Mutating an antibody Fv against a polymer-forming cytoskeletal protein

The target was a polymer-forming cytoskeletal protein from a Verrucomicrobiota bacterium, possibly a single domain of it.

Target sequence: MKSVAGAEADSANAEIPGSGSGTFSVWGDVRLTADAFLRARVQGNVQAAKKLVLAPSAEVSGRVQGGDVCVQGKIEGGLEATGQVWIQAGATLRKQCVAQALRIEPGSDFRGELRVGVVRA

Starting Fv, numbered sequentially along each chain: VH: EVKLLESGGGLVQPGGSLKLSCAASGFTDDFFLMNWVRQAPGKGLEWIGEIISDNGTTNYTPSLKDKFIISRDNAKNTLYLQMIKVRSEDTALYYCVRIDLFPSMTISWGQGTLVTVSA VL: QAVVTQESALTTSPGETVTLTCRSSTGAVTRRHLPNWVQEKPDHLFTGLIGGTSYRSPGVPARFSGSLIGDKAALTITGAQTEDEAIYFCALWHNGTWVFGGGTKLTVL

All structures and outcomes here were computed by a structure prediction model, not measured, and real binding may differ.

Step 1. The mutation VH S53Y replaced a CDR-H2 serine that lay against target N13. The variant was inferior by the score to the starting design, which remained the running best. The model could not place the mutant on the target with confidence, so there were no new contacts to read. A tyrosine ring may have been too bulky for the space that serine occupied.

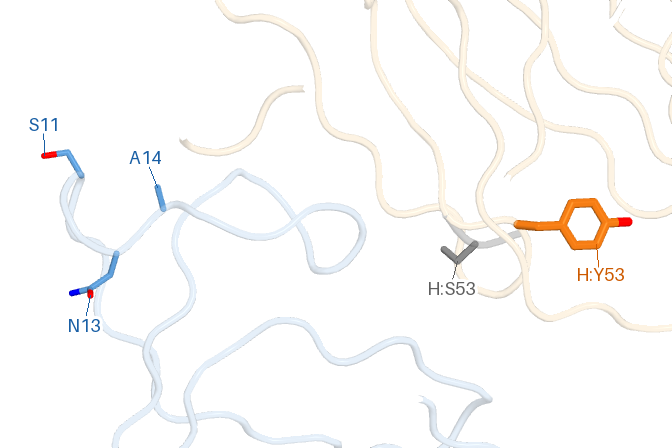
VH S53Y near target S11, N13 and A14, with the old side chain in gray, the new one in orange and target residues in blue. In every panel, a dashed line is a polar contact in that particular model; the text follows the consensus of the predictions, so the two can differ.

Step 2. VL N95T changed a CDR-L3 asparagine that only grazed target G20, S21 and G22. The modelled interface deteriorated, and the mutation was dropped. No reliable binding pose emerged. Such faint contacts do not explain the loss, although threonine branches close to the backbone and may have disturbed the loop's shape.

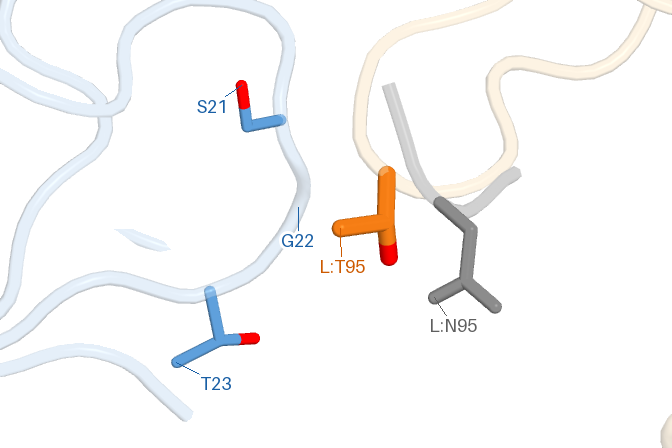
VL N95T, superimposed on the earlier design's pose, with target S21, G22 and T23.

Step 3. In CDR-H3, VH L101N altered a leucine that rested on target F37. By the score this variant was inferior, and the starting design was retained. Its placement on the target was uncertain. Leucine offers a nonpolar surface to an aromatic ring, whereas asparagine is shorter and needs hydrogen-bond partners, so the likely cost was lost hydrophobic packing.

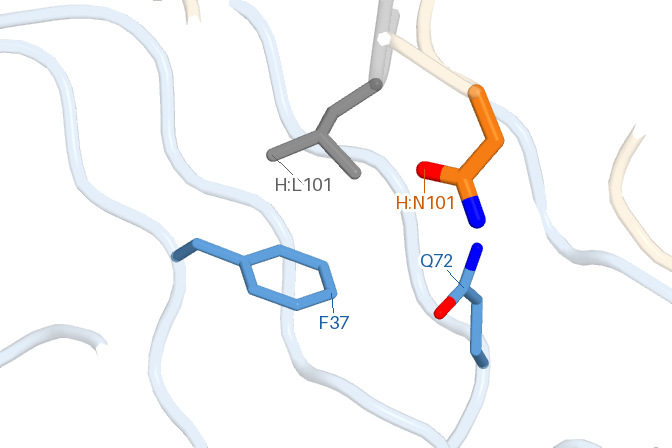
VH L101N with target F37 and Q72.

Step 4. VL R32K exchanged one basic residue for another in CDR-L1. The arginine had packed against target P56 and S57, hydrogen-bonded to the P56 backbone and formed a salt bridge with target E59. The modelled interface improved, and this variant became the running best. In a shifted pose, lysine kept the packing, lacked both polar contacts and sat near the like charge of target R41. These contacts do not explain the gain, which may have come from the repositioning of the Fv as a whole.

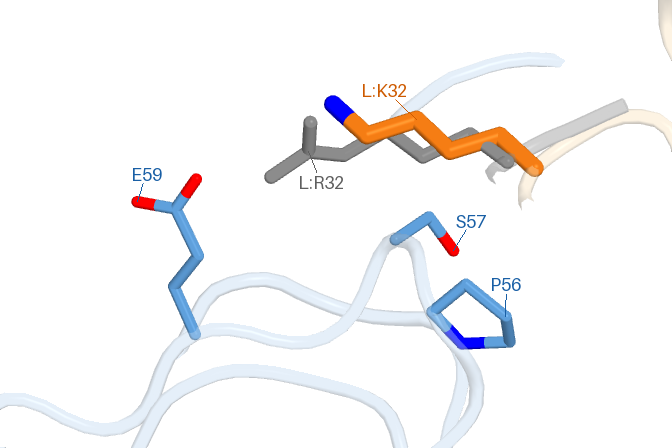
VL R32K with target P56, S57 and E59.

Step 5. Two mutations came together, VH F31P and VL K32G. The CDR-H1 phenylalanine had covered target D35, A36 and F37, while the lysine lay against target P56 and S57, near R41. The pair was far inferior by the score and was discarded. The model found no convincing pose. Both mutations removed packing surface, and both could alter a loop, since proline restricts the backbone and glycine loosens it. Their separate effects could not be told apart.

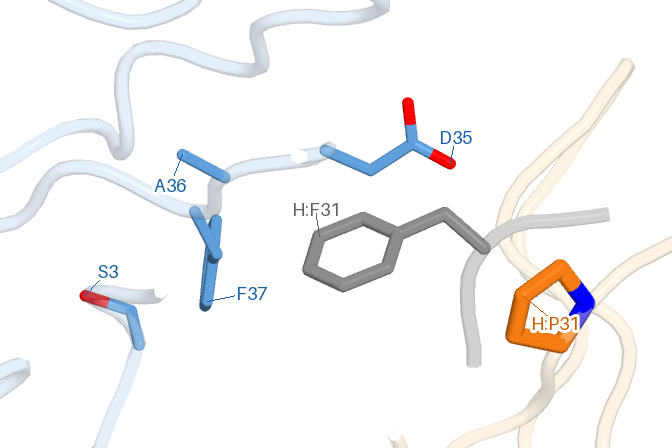
VH F31P, superimposed on the earlier design's pose, with target S3, D35, A36 and F37.

Step 6. VL N95R replaced the CDR-L3 asparagine, then in faint contact with target S21 and G22. The score was essentially unchanged, and the running best stood. Arginine packed against S21 and hydrogen-bonded to the backbone of target G20. This stretch of the target is rich in glycine and serine and is probably flexible, which may be why extra contacts with it brought no benefit.

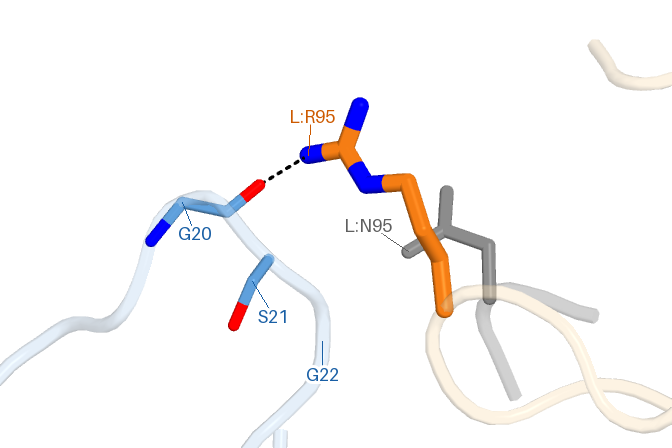
VL N95R with target G20, S21 and G22.

Step 7. VH N59D was combined with VL R31V. The CDR-H2 asparagine had only brushed target M1, and the CDR-L1 arginine had packed against target P56 and G90. The modelled interface deteriorated sharply, so neither mutation was kept. No dependable pose was obtained. Valine lacks the reach and hydrogen-bond donors of arginine, a plausible source of harm, but the new negative charge on VH could also have contributed.

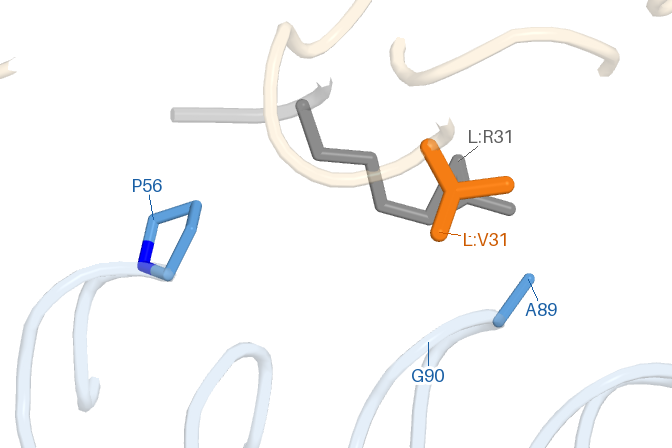
VL R31V with target P56, A89 and G90.

Step 8. VH E50P changed a glutamate at the start of CDR-H2. It had formed a salt bridge with target R39 in the starting design but had no consistent target contact in the running best. The variant proved far inferior by the score and was rejected. It could not be positioned confidently. With no steady contact to lose, the likelier cause lay within the antibody, where proline would remove a backbone hydrogen-bond donor from a strand supporting the loop.

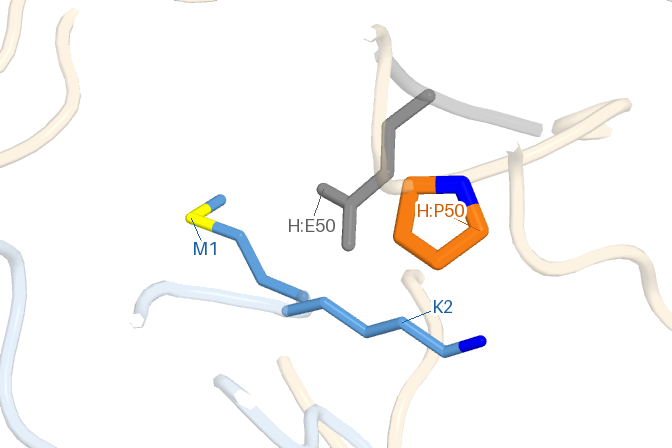
VH E50P, superimposed on the earlier design's pose, with target M1 and K2.

Step 9. VL L34E put an acidic side chain in place of a CDR-L1 leucine that lay against target P56. The modelled interface improved greatly, and the mutation joined VL R32K in the running best. Glutamate kept the P56 contact and formed a salt bridge with target R39, and the pose shifted. VH D30 and D54 gained salt bridges with target K51 and K50, respectively, and VH P103 gained a backbone hydrogen bond to target R103. Meanwhile VH F31 lost its contact with target F37, VH P103 its packing on target W86, and VL Y55 its hydrogen bond to target Q88. A negative charge probably suited the neighbourhood of R39 better than leucine did, though with so much rearranged, no single contact could take the credit.

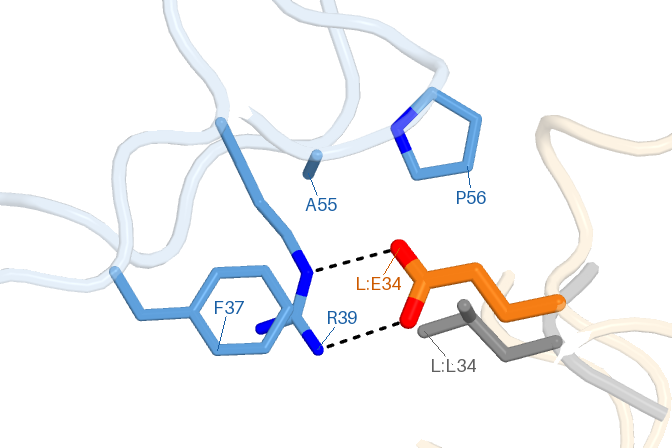
VL L34E with target F37, R39, A55 and P56.

Step 10. VH D54E lengthened an acidic CDR-H2 side chain. The aspartate had packed against target A34 and D35, hydrogen-bonded to the D35 backbone and paired with target K50, while lying close to the negative charge of D35. The modelled interface neither improved nor deteriorated appreciably, and aspartate stayed. Glutamate lost the packing on D35 but reproduced the rest. The same attraction and the same repulsion persisted, which probably accounted for the tie.

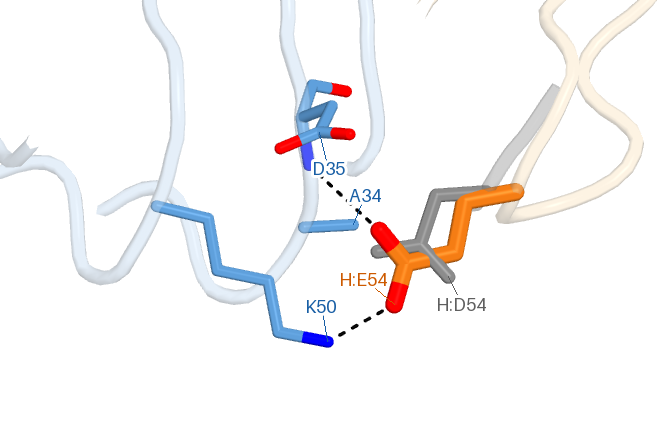
VH D54E with target A34, D35 and K50.

Step 11. VH D30Y and VL Y55L were made together. The CDR-H1 aspartate had bridged to target K51, near the like charge of target D35. The CDR-L2 tyrosine had packed against target W86, Q88 and E105 and hydrogen-bonded to the backbone of target A89. By the score the double mutant was about level with the running best, and it was not adopted. VH Y30 made no steady contact, and VL L55 only skimmed Q88. Elsewhere, VH D29 gained a backbone hydrogen bond to K51, VH F31 returned to target F37, and VH N55 met target A34. These gains may have offset the losses, so neither original residue was shown to be dispensable on its own.

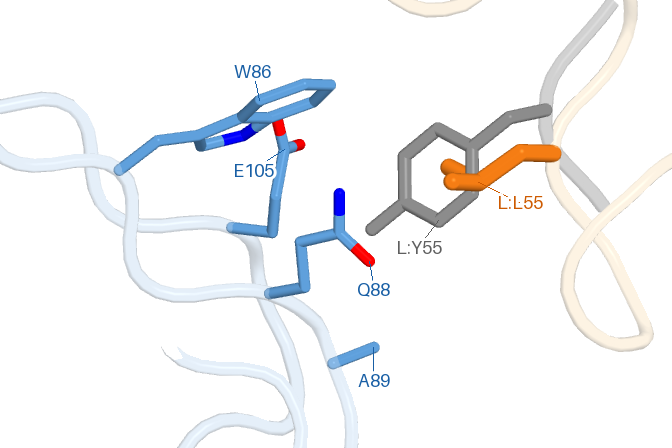
VL Y55L with target W86, Q88, A89 and E105.

Step 12. VL R31K changed the arginine that packed against target P56 and G90 and hydrogen-bonded to the backbone of target Q72, A89 and G90. The result was inferior by the score, so arginine was retained. Lysine preserved everything except the bond to A89. Charge alone was apparently not enough: the broad guanidinium group of arginine can engage several backbone carbonyls at once, and may have fitted this loop better than a single amino group.

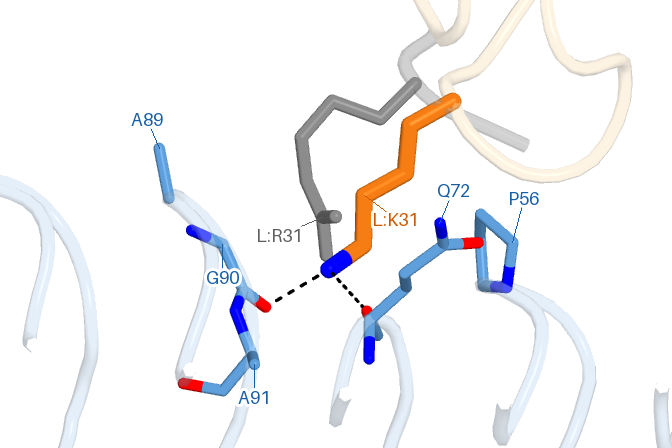
VL R31K with target P56, Q72, A89, G90 and A91.

Step 13. VH D54S was paired with VH F102W. The aspartate had contacted target A34, the backbone of target D35 and, through a salt bridge, target K50. The CDR-H3 phenylalanine had lain across target K51, V53, D68, V69 and C70. The modelled interface improved, and both mutations entered the running best. Serine kept the packing and backbone hydrogen bond at D35, shedding the charge repulsion along with the A34 contact and the salt bridge. Tryptophan gave up V53 but extended to target Q84 and W86. VH F31 regained target F37 and VH M105 reached W86, while VH P103 lost its bond to target R103. Wider coverage of the target's strands and relief of repulsion were both plausible reasons, but neither mutation was tested alone.

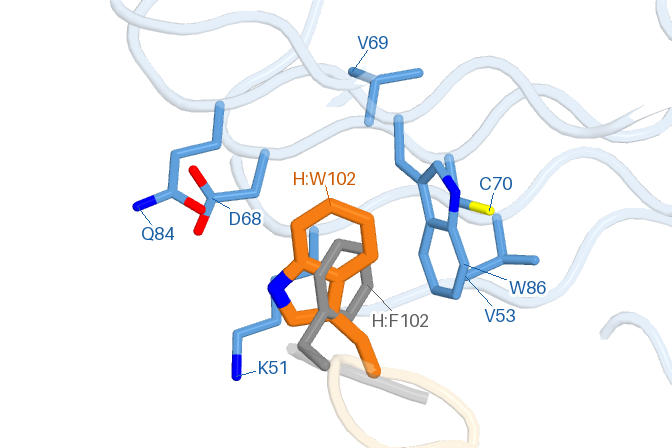
VH F102W with target K51, V53, D68, V69, C70, Q84 and W86.

Step 14. VL E34D shortened the glutamate that paired with target R39 and touched target P56. The score hardly moved, and glutamate was kept. Aspartate still touched P56 but formed no salt bridge, and VL R31 lost its own contact with P56. The tie suggested that the large gain in step 9 did not rest on the salt bridge itself. A negative charge near R39, or simply the removal of leucine, may have mattered more.

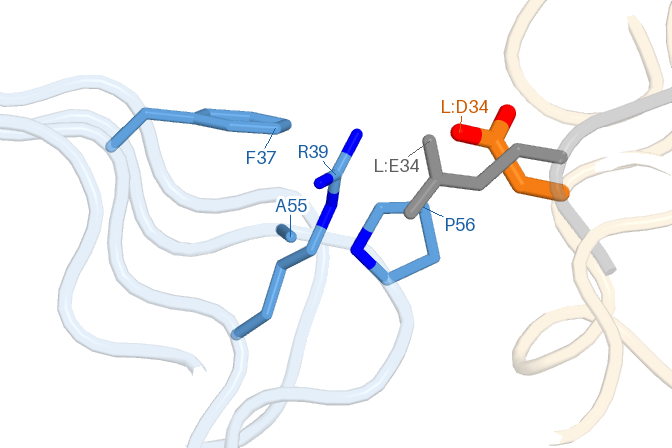
VL E34D with target F37, R39, A55 and P56.

Step 15. VH D30L replaced the aspartate that bridged to target K51 while sitting near target D35. The modelled interface deteriorated, and the running best was unchanged. Leucine found no consistent partner. VH S54 lost its packing on D35 and VH M105 left target W86, although VH N55 gained contact with target G6. Losing the link to K51 was a likely cost. Tyrosine had lost it too in step 11, but in a different background, where VH D29 took up a bond to that lysine.

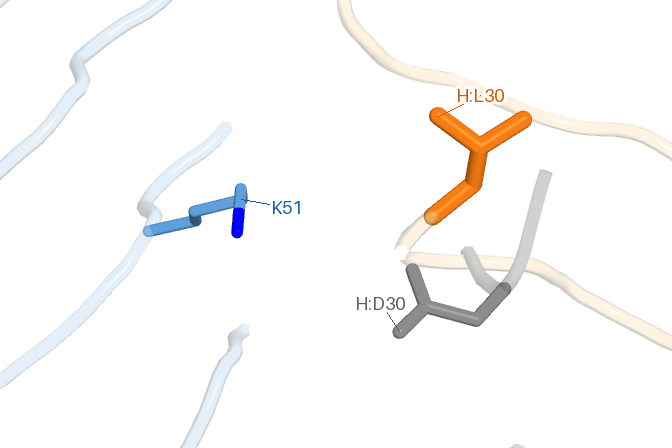
VH D30L with target K51.

Step 16. VL R31V was now made alone. The arginine had packed against target P56 and G90 and hydrogen-bonded to the backbone of target Q72 and G90. This variant was inferior by the score and was set aside. The pose shifted, and valine touched only P56. Its short, nonpolar side chain could not supply the hydrogen bonds, which probably explained the decline. The mutation may therefore have contributed to the loss in step 7 as well.

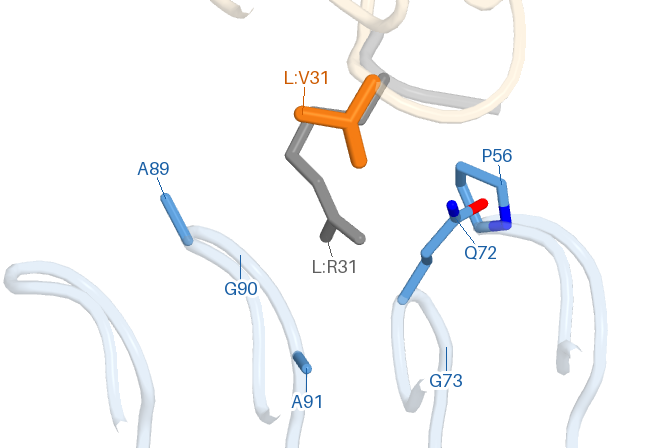
VL R31V with target P56, Q72, G73, A89, G90 and A91.

Step 17. VL N95K changed the CDR-L3 asparagine, which by then made only a glancing contact with target M1. The modelled interface was much as before, and asparagine remained. Lysine merely brushed target S21. Like arginine earlier, it was tolerated without benefit, as would be expected at the rim of an interface.

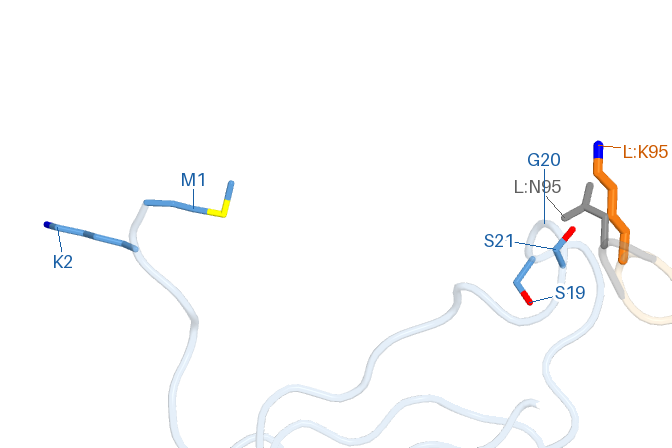
VL N95K with target M1, K2, S19, G20 and S21.

The overall best was the design from step 13, carrying VH D54S, VH F102W, VL R32K and VL L34E. It was far superior by the score to the starting design, and its interface was predicted with confidence.

Final Fv: VH: EVKLLESGGGLVQPGGSLKLSCAASGFTDDFFLMNWVRQAPGKGLEWIGEIISSNGTTNYTPSLKDKFIISRDNAKNTLYLQMIKVRSEDTALYYCVRIDLWPSMTISWGQGTLVTVSA VL: QAVVTQESALTTSPGETVTLTCRSSTGAVTRKHEPNWVQEKPDHLFTGLIGGTSYRSPGVPARFSGSLIGDKAALTITGAQTEDEAIYFCALWHNGTWVFGGGTKLTVL

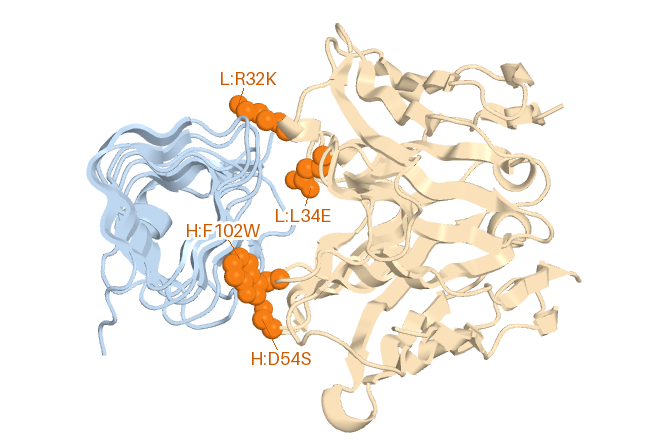
The whole final complex, with the target in pale blue, the Fv in pale orange and the side chains that differ from the start as orange spheres.

For this target, the predictions favored large nonpolar side chains over the exposed strands. VH F31, L33 and L101 gathered around target F37, VH W102 spanned target K51, D68 to C70, Q84 and W86, and VH M105 and VL Y55 also rested on W86. Tryptophan at VH 102 was favored together with a small, neutral serine at VH 54, beside target D35.

Around that core, the predictions favored particular polar residues: arginine at VL 31 for the backbone of target Q72 and G90, either acidic residue at VL 34 near target R39, and aspartate at VH 30 facing target K51. Lysine was preferred at VL 32, where it paired with target E59 in the final model, and VL W93 lay against R39.

The predictions argued against asparagine at VH 101, tyrosine at VH 53, proline at VH 50, leucine at VH 30, lysine or valine at VL 31 and threonine at VL 95, as well as the combination of VH F31P and VL K32G. Long basic side chains at VL 95, reaching toward the target's glycine- and serine-rich stretch, offered no predicted advantage.